# A nanobody against a Mucilaginibacter response regulator

The target was a response regulator from Mucilaginibacter, possibly a single domain of it.

Target sequence: MKRILVIDDDEDLLEIFSLIFKDAGYNIVTSNHSETAQQIVEIGPDLVILDIRIAGSPQNGGEICSAIKQKFRDAPIPVLLISGETNISDIAFGCGADGFIKKPFDIDSLLTEIKHYFK

Starting nanobody, numbered sequentially along the chain: DVQLQESGGGLVQAGGSLRLSCAASGSFSRFYMVGWWRQAPGKEREFVARILGGSRAELADSVKGRFTISIDSAENTLALQMNRLKPEDTAVYYCFAYNDGRYWGQGTQVTVSS

Co-folded model of the target and the binder:
Amino acid sequence: MKRILVIDDDEDLLEIFSLIFKDAGYNIVTSNHSETAQQIVEIGPDLVILDIRIAGSPQNGGEICSAIKQKFRDAPIPVLLISGETNISDIAFGCGADGFIKKPFDIDSLLTEIKHYFK
Amino acid sequence: DVQLQESGGGLVQAGGSLRLSCAASGSFSRFYMVGWWRQAPGKEREFVARILGGSRAELADSVKGRFTISIDSAENTLALQMNRLKPEDTAVYYCFAYNDGRYWGQGTQVTVSS
Repeated sequence: MKRILVIDDDEDLLEIFSLIFKDAGYNIVTSNHSETAQQIVEIGPDLVILDIRIAGSPQNGGEICSAIKQKFRDAPIPVLLISGETNISDIAFGCGADGFIKKPFDIDSLLTEIKHYFK
Repeated sequence: DVQLQESGGGLVQAGGSLRLSCAASGSFSRFYMVGWWRQAPGKEREFVARILGGSRAELADSVKGRFTISIDSAENTLALQMNRLKPEDTAVYYCFAYNDGRYWGQGTQVTVSS
């Protein structure tokens, strides 16, 4: 069973992700605050979906993504950024993210797309 | 700037049926979740039914087996079919849509007389 970690400060969106990913057969872990790269190691996700802006957090998603990529250099874990910002592609490129999802997104398309990130 | 408009409310006898409709200025397929909430006088607004990801319907326990929620893609409307209505179903029914923005309709009155 593949594990997905979603980090976003929108509690309604986290609930929706939890329901749809669990229904699709994934093990889902959600967080409404930033997680350090070490905390993410301990969670052990197969995919990270990460909001660029996390309200009340001192770290942004680009910084967290860069830290994950450095921490998992030898056994990479895919990271998808998620944002409503127009510059999300530039941010994803700059932090080494494997891809990005622009808000608002189509849920069925998202479920199809994430399959490409699992071995 | 999504606008939602409910219709189909009215007065009905207990045991009767009503069909509520909600029209949107944009496609319902662009929302993570769409649904119906209701508010009776003196009570808080409560969940009735929702569709997640365009396909997964969830209904409140109090209406399971009596209500059905659906999206008509051709007409771009969200419908609530309400059967075997009870006086306790009397409320203003609101359409709701969520895609990082949260959009509410103006509401439609449903009154169920005994």

All structures and binding outcomes here were estimated by computation, and none was measured.

## CDR1 and the target's P104

Let's begin with R30→F, in the nanobody's CDR1, where the arginine only grazed the target's P104. The mutation was predicted to be neutral. Phenylalanine made the same glancing contact, which suggested that this position contributed little. The starting sequence remained our reference, the design to beat.

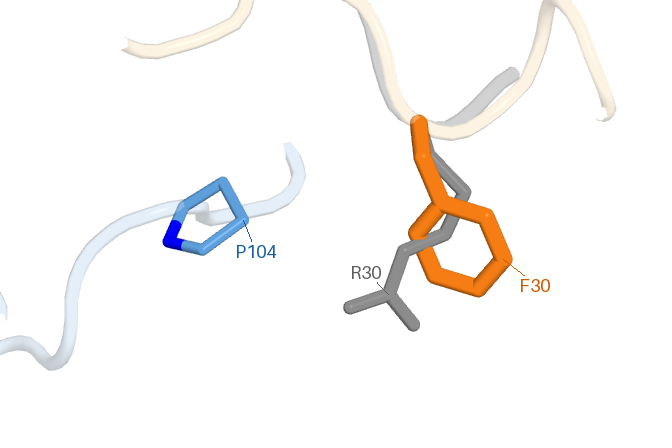
R30→F beside the target's P104, with the old side chain in gray, the new one in orange and target residues in blue. Only one of the repeated predictions is pictured each time, with dashes for its possible hydrogen bonds; some don't hold up in repeat predictions, and the text doesn't count them.

Next came Y32→T + M33→L. Y32 lay against the target's L13, I16, P104, F105 and I107, while M33 just brushed I16. The pair was predicted to be deleterious and was dropped. The modelled complex was unreliable. Removing a large ring from a hydrophobic patch was a plausible cause, but the two mutations could not be separated.

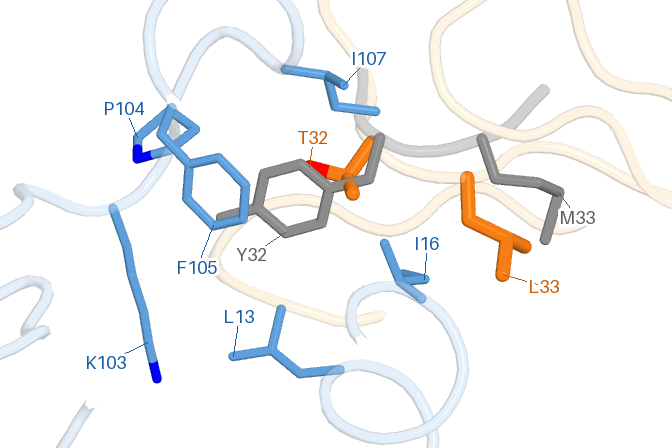
Y32→T + M33→L among the target's L13, I16, P104, F105 and I107.

## CDR2 and CDR3, along the target's helix and loops

In CDR2, G53→H put a side chain where glycine had hardly reached the target's I107. This design was predicted to bind more tightly, and it became the reference. Histidine rested against the target's I20 and I107 and hydrogen-bonded to D108, apparently occupying space that glycine had left empty.

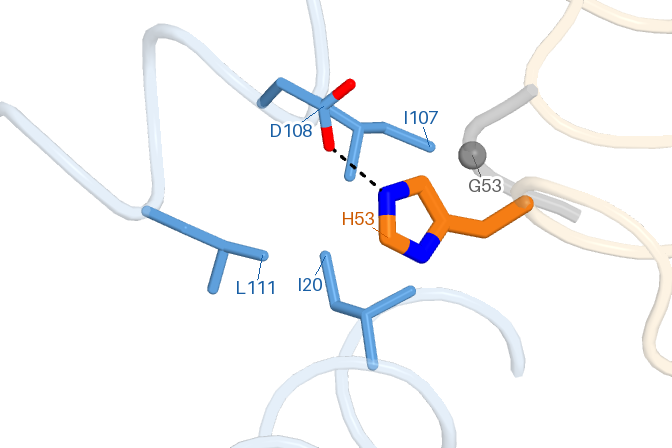
G53→H with the target's I20, I107, D108 and L111.

L52→K + D100→I changed two loops at once. In CDR2, L52 touched the target's I16 and L19; in CDR3, D100 leaned on the target's K103, close to the like charge of D10. The prediction was severely damaging, so neither was kept. No dependable binding geometry emerged. A charge on a hydrophobic surface might have been costly, though the isoleucine could also have been responsible.

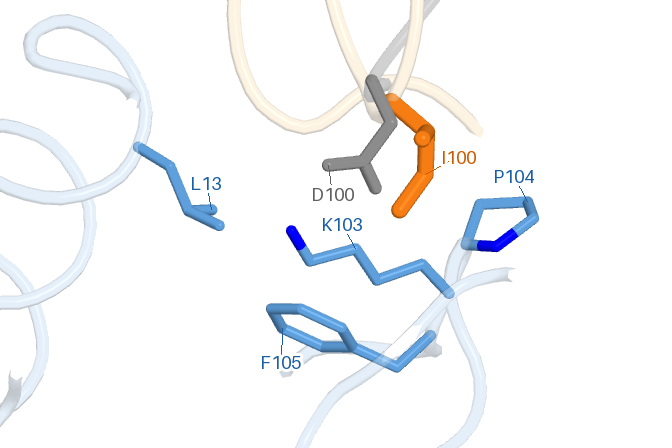
D100→I laid onto the earlier design's pose, near the target's L13, K103, P104 and F105.

D100→S then replaced that same aspartate, between the target's K103 and D10, on its own. It was predicted to be beneficial and was carried forward. Serine kept the K103 contact, and its lack of charge probably relieved repulsion from D10. Elsewhere, the binder's Y98 settled against D10, while its H53 lost the hydrogen bond to the target's D108.

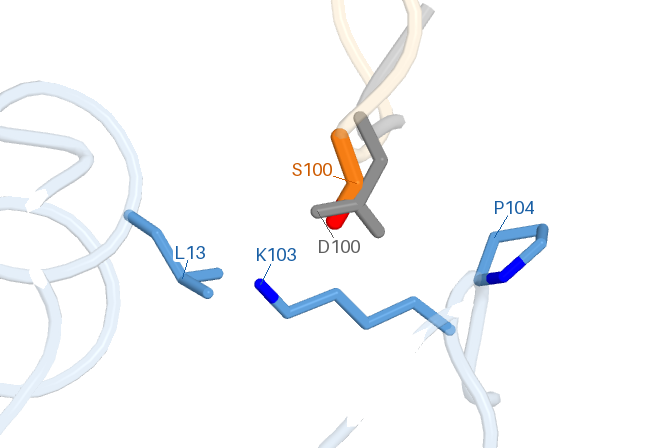
D100→S with the target's L13, K103 and P104.

Now consider L52→F + N99→S. In this reference L52 contacted the target's L19, and N99, in CDR3, contacted its P104. The design was predicted to bind much more weakly and was set aside. It could not be placed reliably on the target. Phenylalanine may have been too bulky or serine too short; the pair could not tell us which.

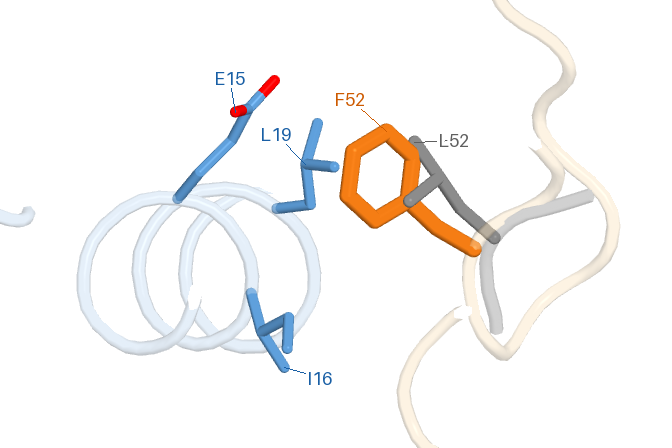
L52→F beside the target's E15, I16 and L19.

G54→N altered a CDR2 glycine that had no consistent contact with the target. It was predicted to be tolerated, with no real gain, so the reference stood. Asparagine only skimmed the target's D23, presumably too lightly to matter.

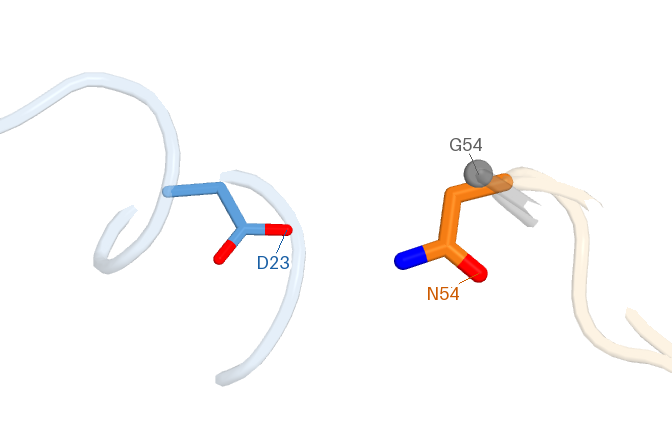
G54→N near the target's D23.

## Around the target's D10 and D12

R102→N took a CDR3 arginine that formed salt bridges with the target's D10 and D12 and made it short and neutral. The mutation was predicted to be strongly deleterious, and arginine stayed. There was no trustworthy complex to inspect, but asparagine had neither the charge nor the reach to replace those bridges, which likely explained the loss.

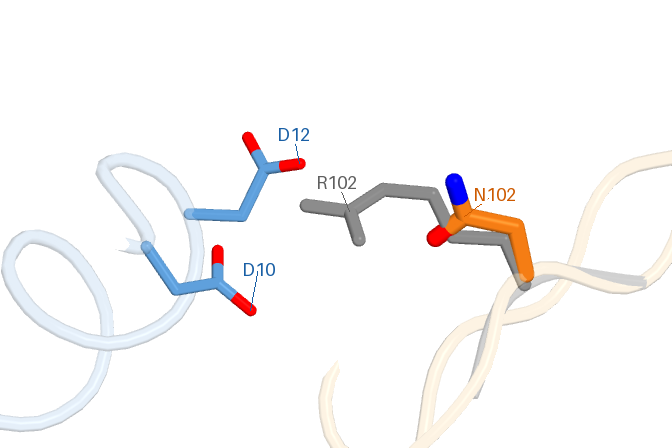
R102→N laid onto the earlier design's pose, with the target's D10 and D12.

Back in CDR1, M33→I replaced a methionine that now made only a faint contact with the target's D12. This was predicted to be advantageous and gave us a new reference. Isoleucine nestled against both D12 and I16, so its stiffer, branched shape seemed to fit the helix better. Leucine had appeared here only alongside Y32→T, leaving its own effect unknown.

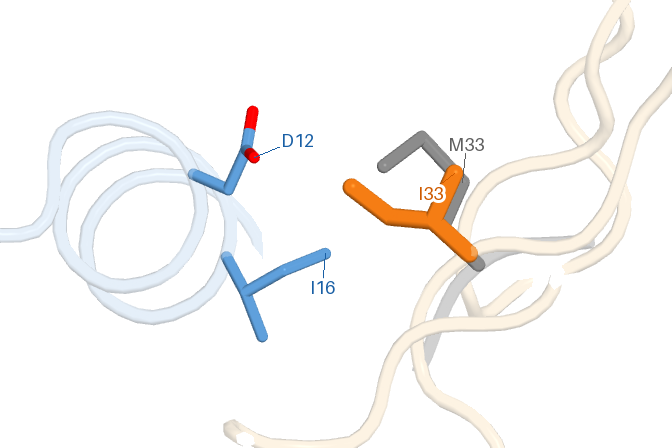
M33→I against the target's D12 and I16.

R102→F offered an aromatic ring in place of the arginine bridging the target's D10 and D12. Much weaker binding was predicted, and the mutation was discarded. The binder's placement was again uncertain. With a small polar residue and a large hydrophobic one faring alike, the simplest inference was that this acidic pair called for positive charge.

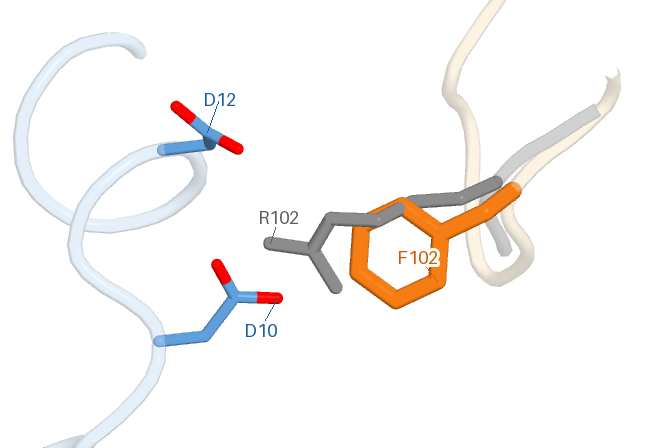
R102→F laid onto the earlier design's pose, with the target's D10 and D12.

## The loop margins and the target's I16, L19 and I20

A57→T + G101→R involved one residue in CDR2 and one in CDR3, neither in steady contact with the target. Together they were predicted to be beneficial, and both entered the reference. Neither new side chain made a lasting contact either, so the contacts did not explain the gain, and neither mutation could be credited alone.

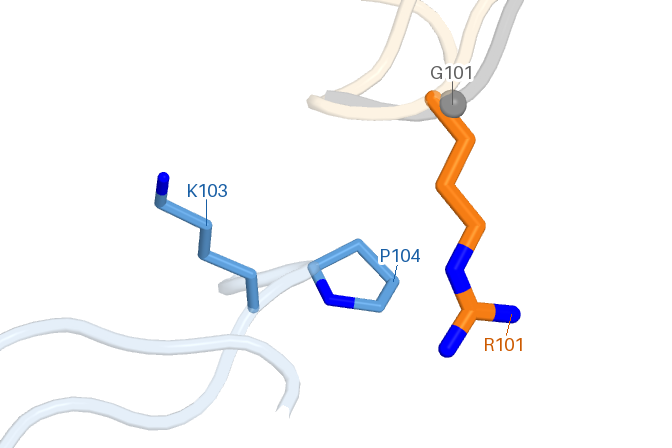
G101→R, with the target's K103 and P104 drawn.

With H53→L we returned to the CDR2 histidine, which by now lay against just the target's I107. The leucine design was predicted to bind more tightly and took over as the reference. Its side chain traded I107 for the target's I16, L19 and I20. Histidine had improved on glycine, but a nonpolar residue probably suited this oily face of the helix better still.

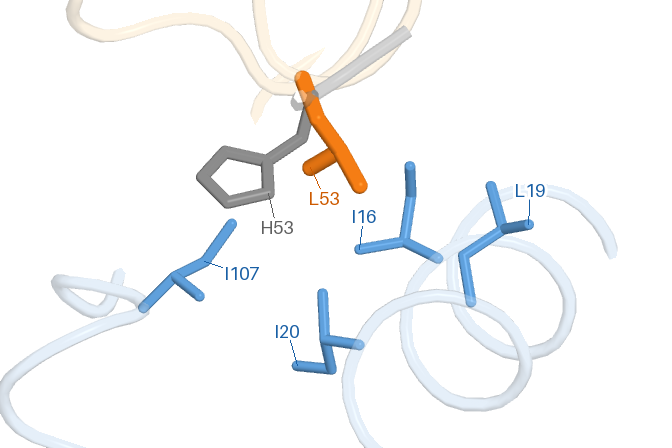
H53→L among the target's I16, L19, I20 and I107.

## From the target's acidic residues to its K103–I107 stretch

R50→Y + Y98→K changed two well-connected residues. In CDR2, R50 formed a salt bridge with the target's E15. In CDR3, Y98 lay across the target's D10, D12 and L13, hydrogen-bonding to D10 and the L13 backbone. The combination was predicted to be highly damaging and was abandoned. No credible complex was obtained. A lysine near aspartates might look attractive, but this design gave up both a salt bridge and a snug ring, and either loss could have mattered.

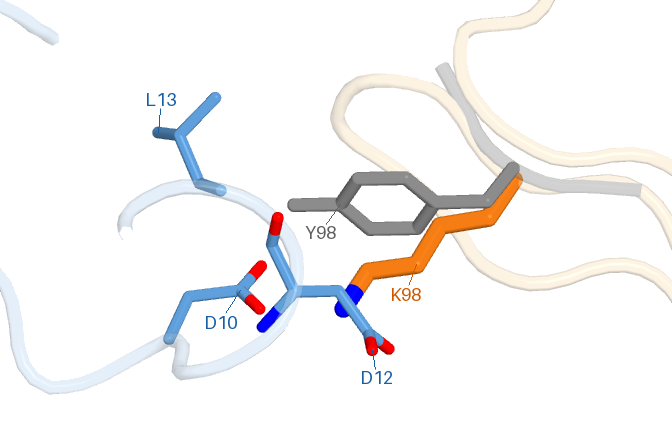
Y98→K laid onto the earlier design's pose, with the target's D10, D12 and L13.

Y32→W enlarged the CDR1 ring, which touched the target's I16, F105 and I107 and hydrogen-bonded to the F105 backbone. The change was predicted to be deleterious, so tyrosine was retained. Tryptophan kept those neighbours and added L13, but the hydrogen bond vanished, and the binder's N99 lost touch with the target's P104. Extra bulk apparently could not make up for tyrosine's fit.

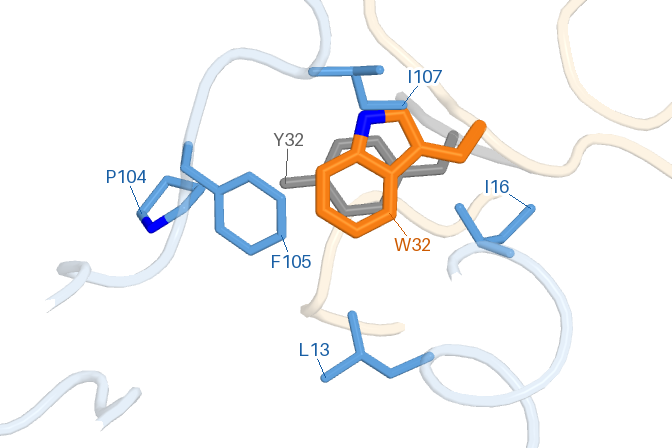
Y32→W with the target's L13, I16, P104, F105 and I107.

In CDR3, S100→N lengthened the serine that sat against the target's K103. Binding was predicted to weaken, and the reference was unchanged. Asparagine reached both K103 and P104, so the contacts alone did not account for this. Since serine had also outdone the similarly sized aspartate, small size may have mattered as well as charge.

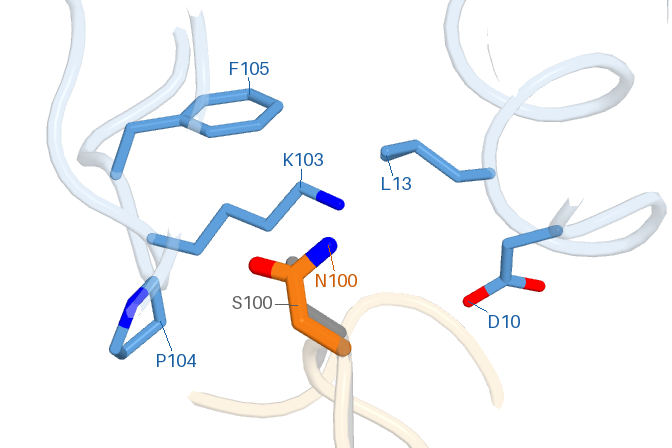
S100→N near the target's D10, L13, K103, P104 and F105.

Y32→N put a small amide in place of the ring that touched the target's I16, F105 and I107 and bonded to the F105 backbone. This design was predicted to bind far more weakly and was not kept. Asparagine held on to I16 alone, and the target's P104 met the binder's S100 instead of N99. Alongside the tryptophan and threonine designs, this suggested a need for both tyrosine's ring and its hydrogen bond.

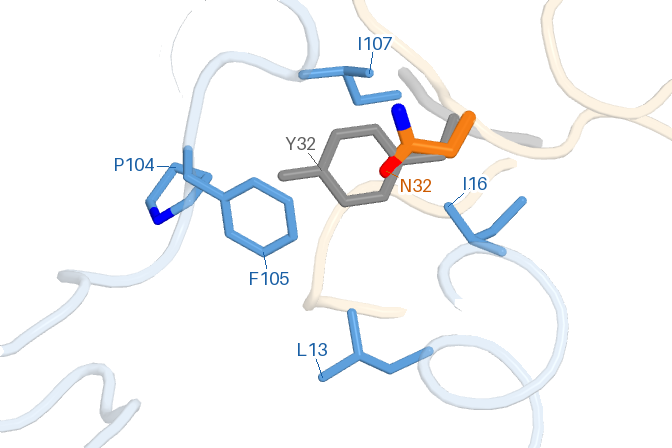
Y32→N with the target's L13, I16, P104, F105 and I107.

N99→R brought a long, charged side chain to the CDR3 position resting on the target's P104. It was predicted to be damaging, and asparagine stayed. Arginine still touched P104, but three other binder residues lost target contacts: Y32 with F105, L53 with I20, and S100 with K103. Accommodating it may have nudged the whole binder out of place.

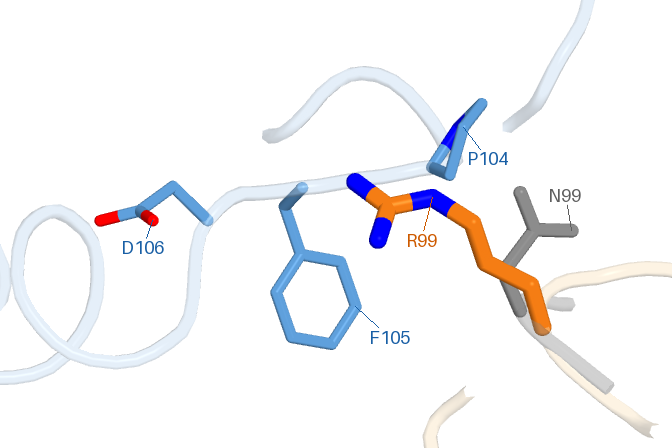
N99→R beside the target's P104, F105 and D106.

## The interface as a whole

The best design was the reference reached with H53→L. Relative to the start, it carried M33→I + G53→L + A57→T + D100→S + G101→R. It was predicted to bind far more tightly, and its interface was modelled with confidence.

Final sequence: DVQLQESGGGLVQAGGSLRLSCAASGSFSRFYIVGWWRQAPGKEREFVARILLGSRTELADSVKGRFTISIDSAENTLALQMNRLKPEDTAVYYCFAYNSRRYWGQGTQVTVSS

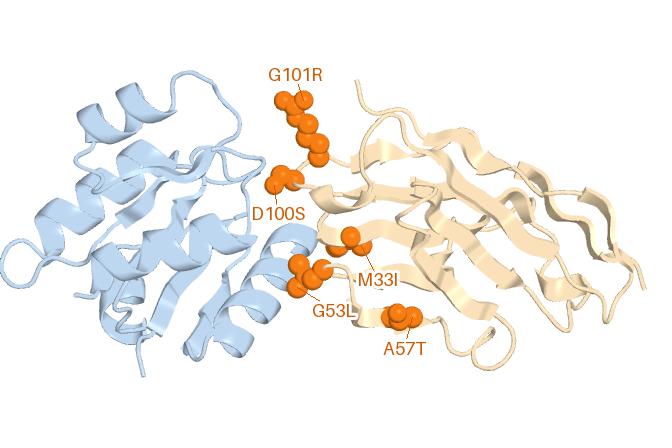
The final complex, with the target in pale blue, the binder in pale orange and the side chains that differed from the start as orange spheres.

So what did this target want? The predictions favored hydrophobic cover for its I16, L19 and I20, supplied by the binder's I33, L52 and L53. At binder position 32 they favored tyrosine, spanning the target's I16, F105 and I107 and bonding to the backbone.

Around that core, the modelled binder met acids with arginines: R102 with the target's D10 and D12, R50 with E15, and R56 with D23. Its Y98 added ring contacts and hydrogen bonds at the target's D10 and L13. Only R102 among these was tested alone, and R56 was never changed. Near the target's K103 and P104, the predictions favored compact, neutral residues, namely N99 and S100.

They argued against removing the charge at binder position 102, swapping Y32 for something larger or smaller, putting arginine at 99, or placing an acid or amide at 100. Changes at 52 fared poorly in prediction, but were tried only in pairs. Above all, the predictions favored side chains that fitted without disturbing their neighbours, since touching more of the target was not always enough.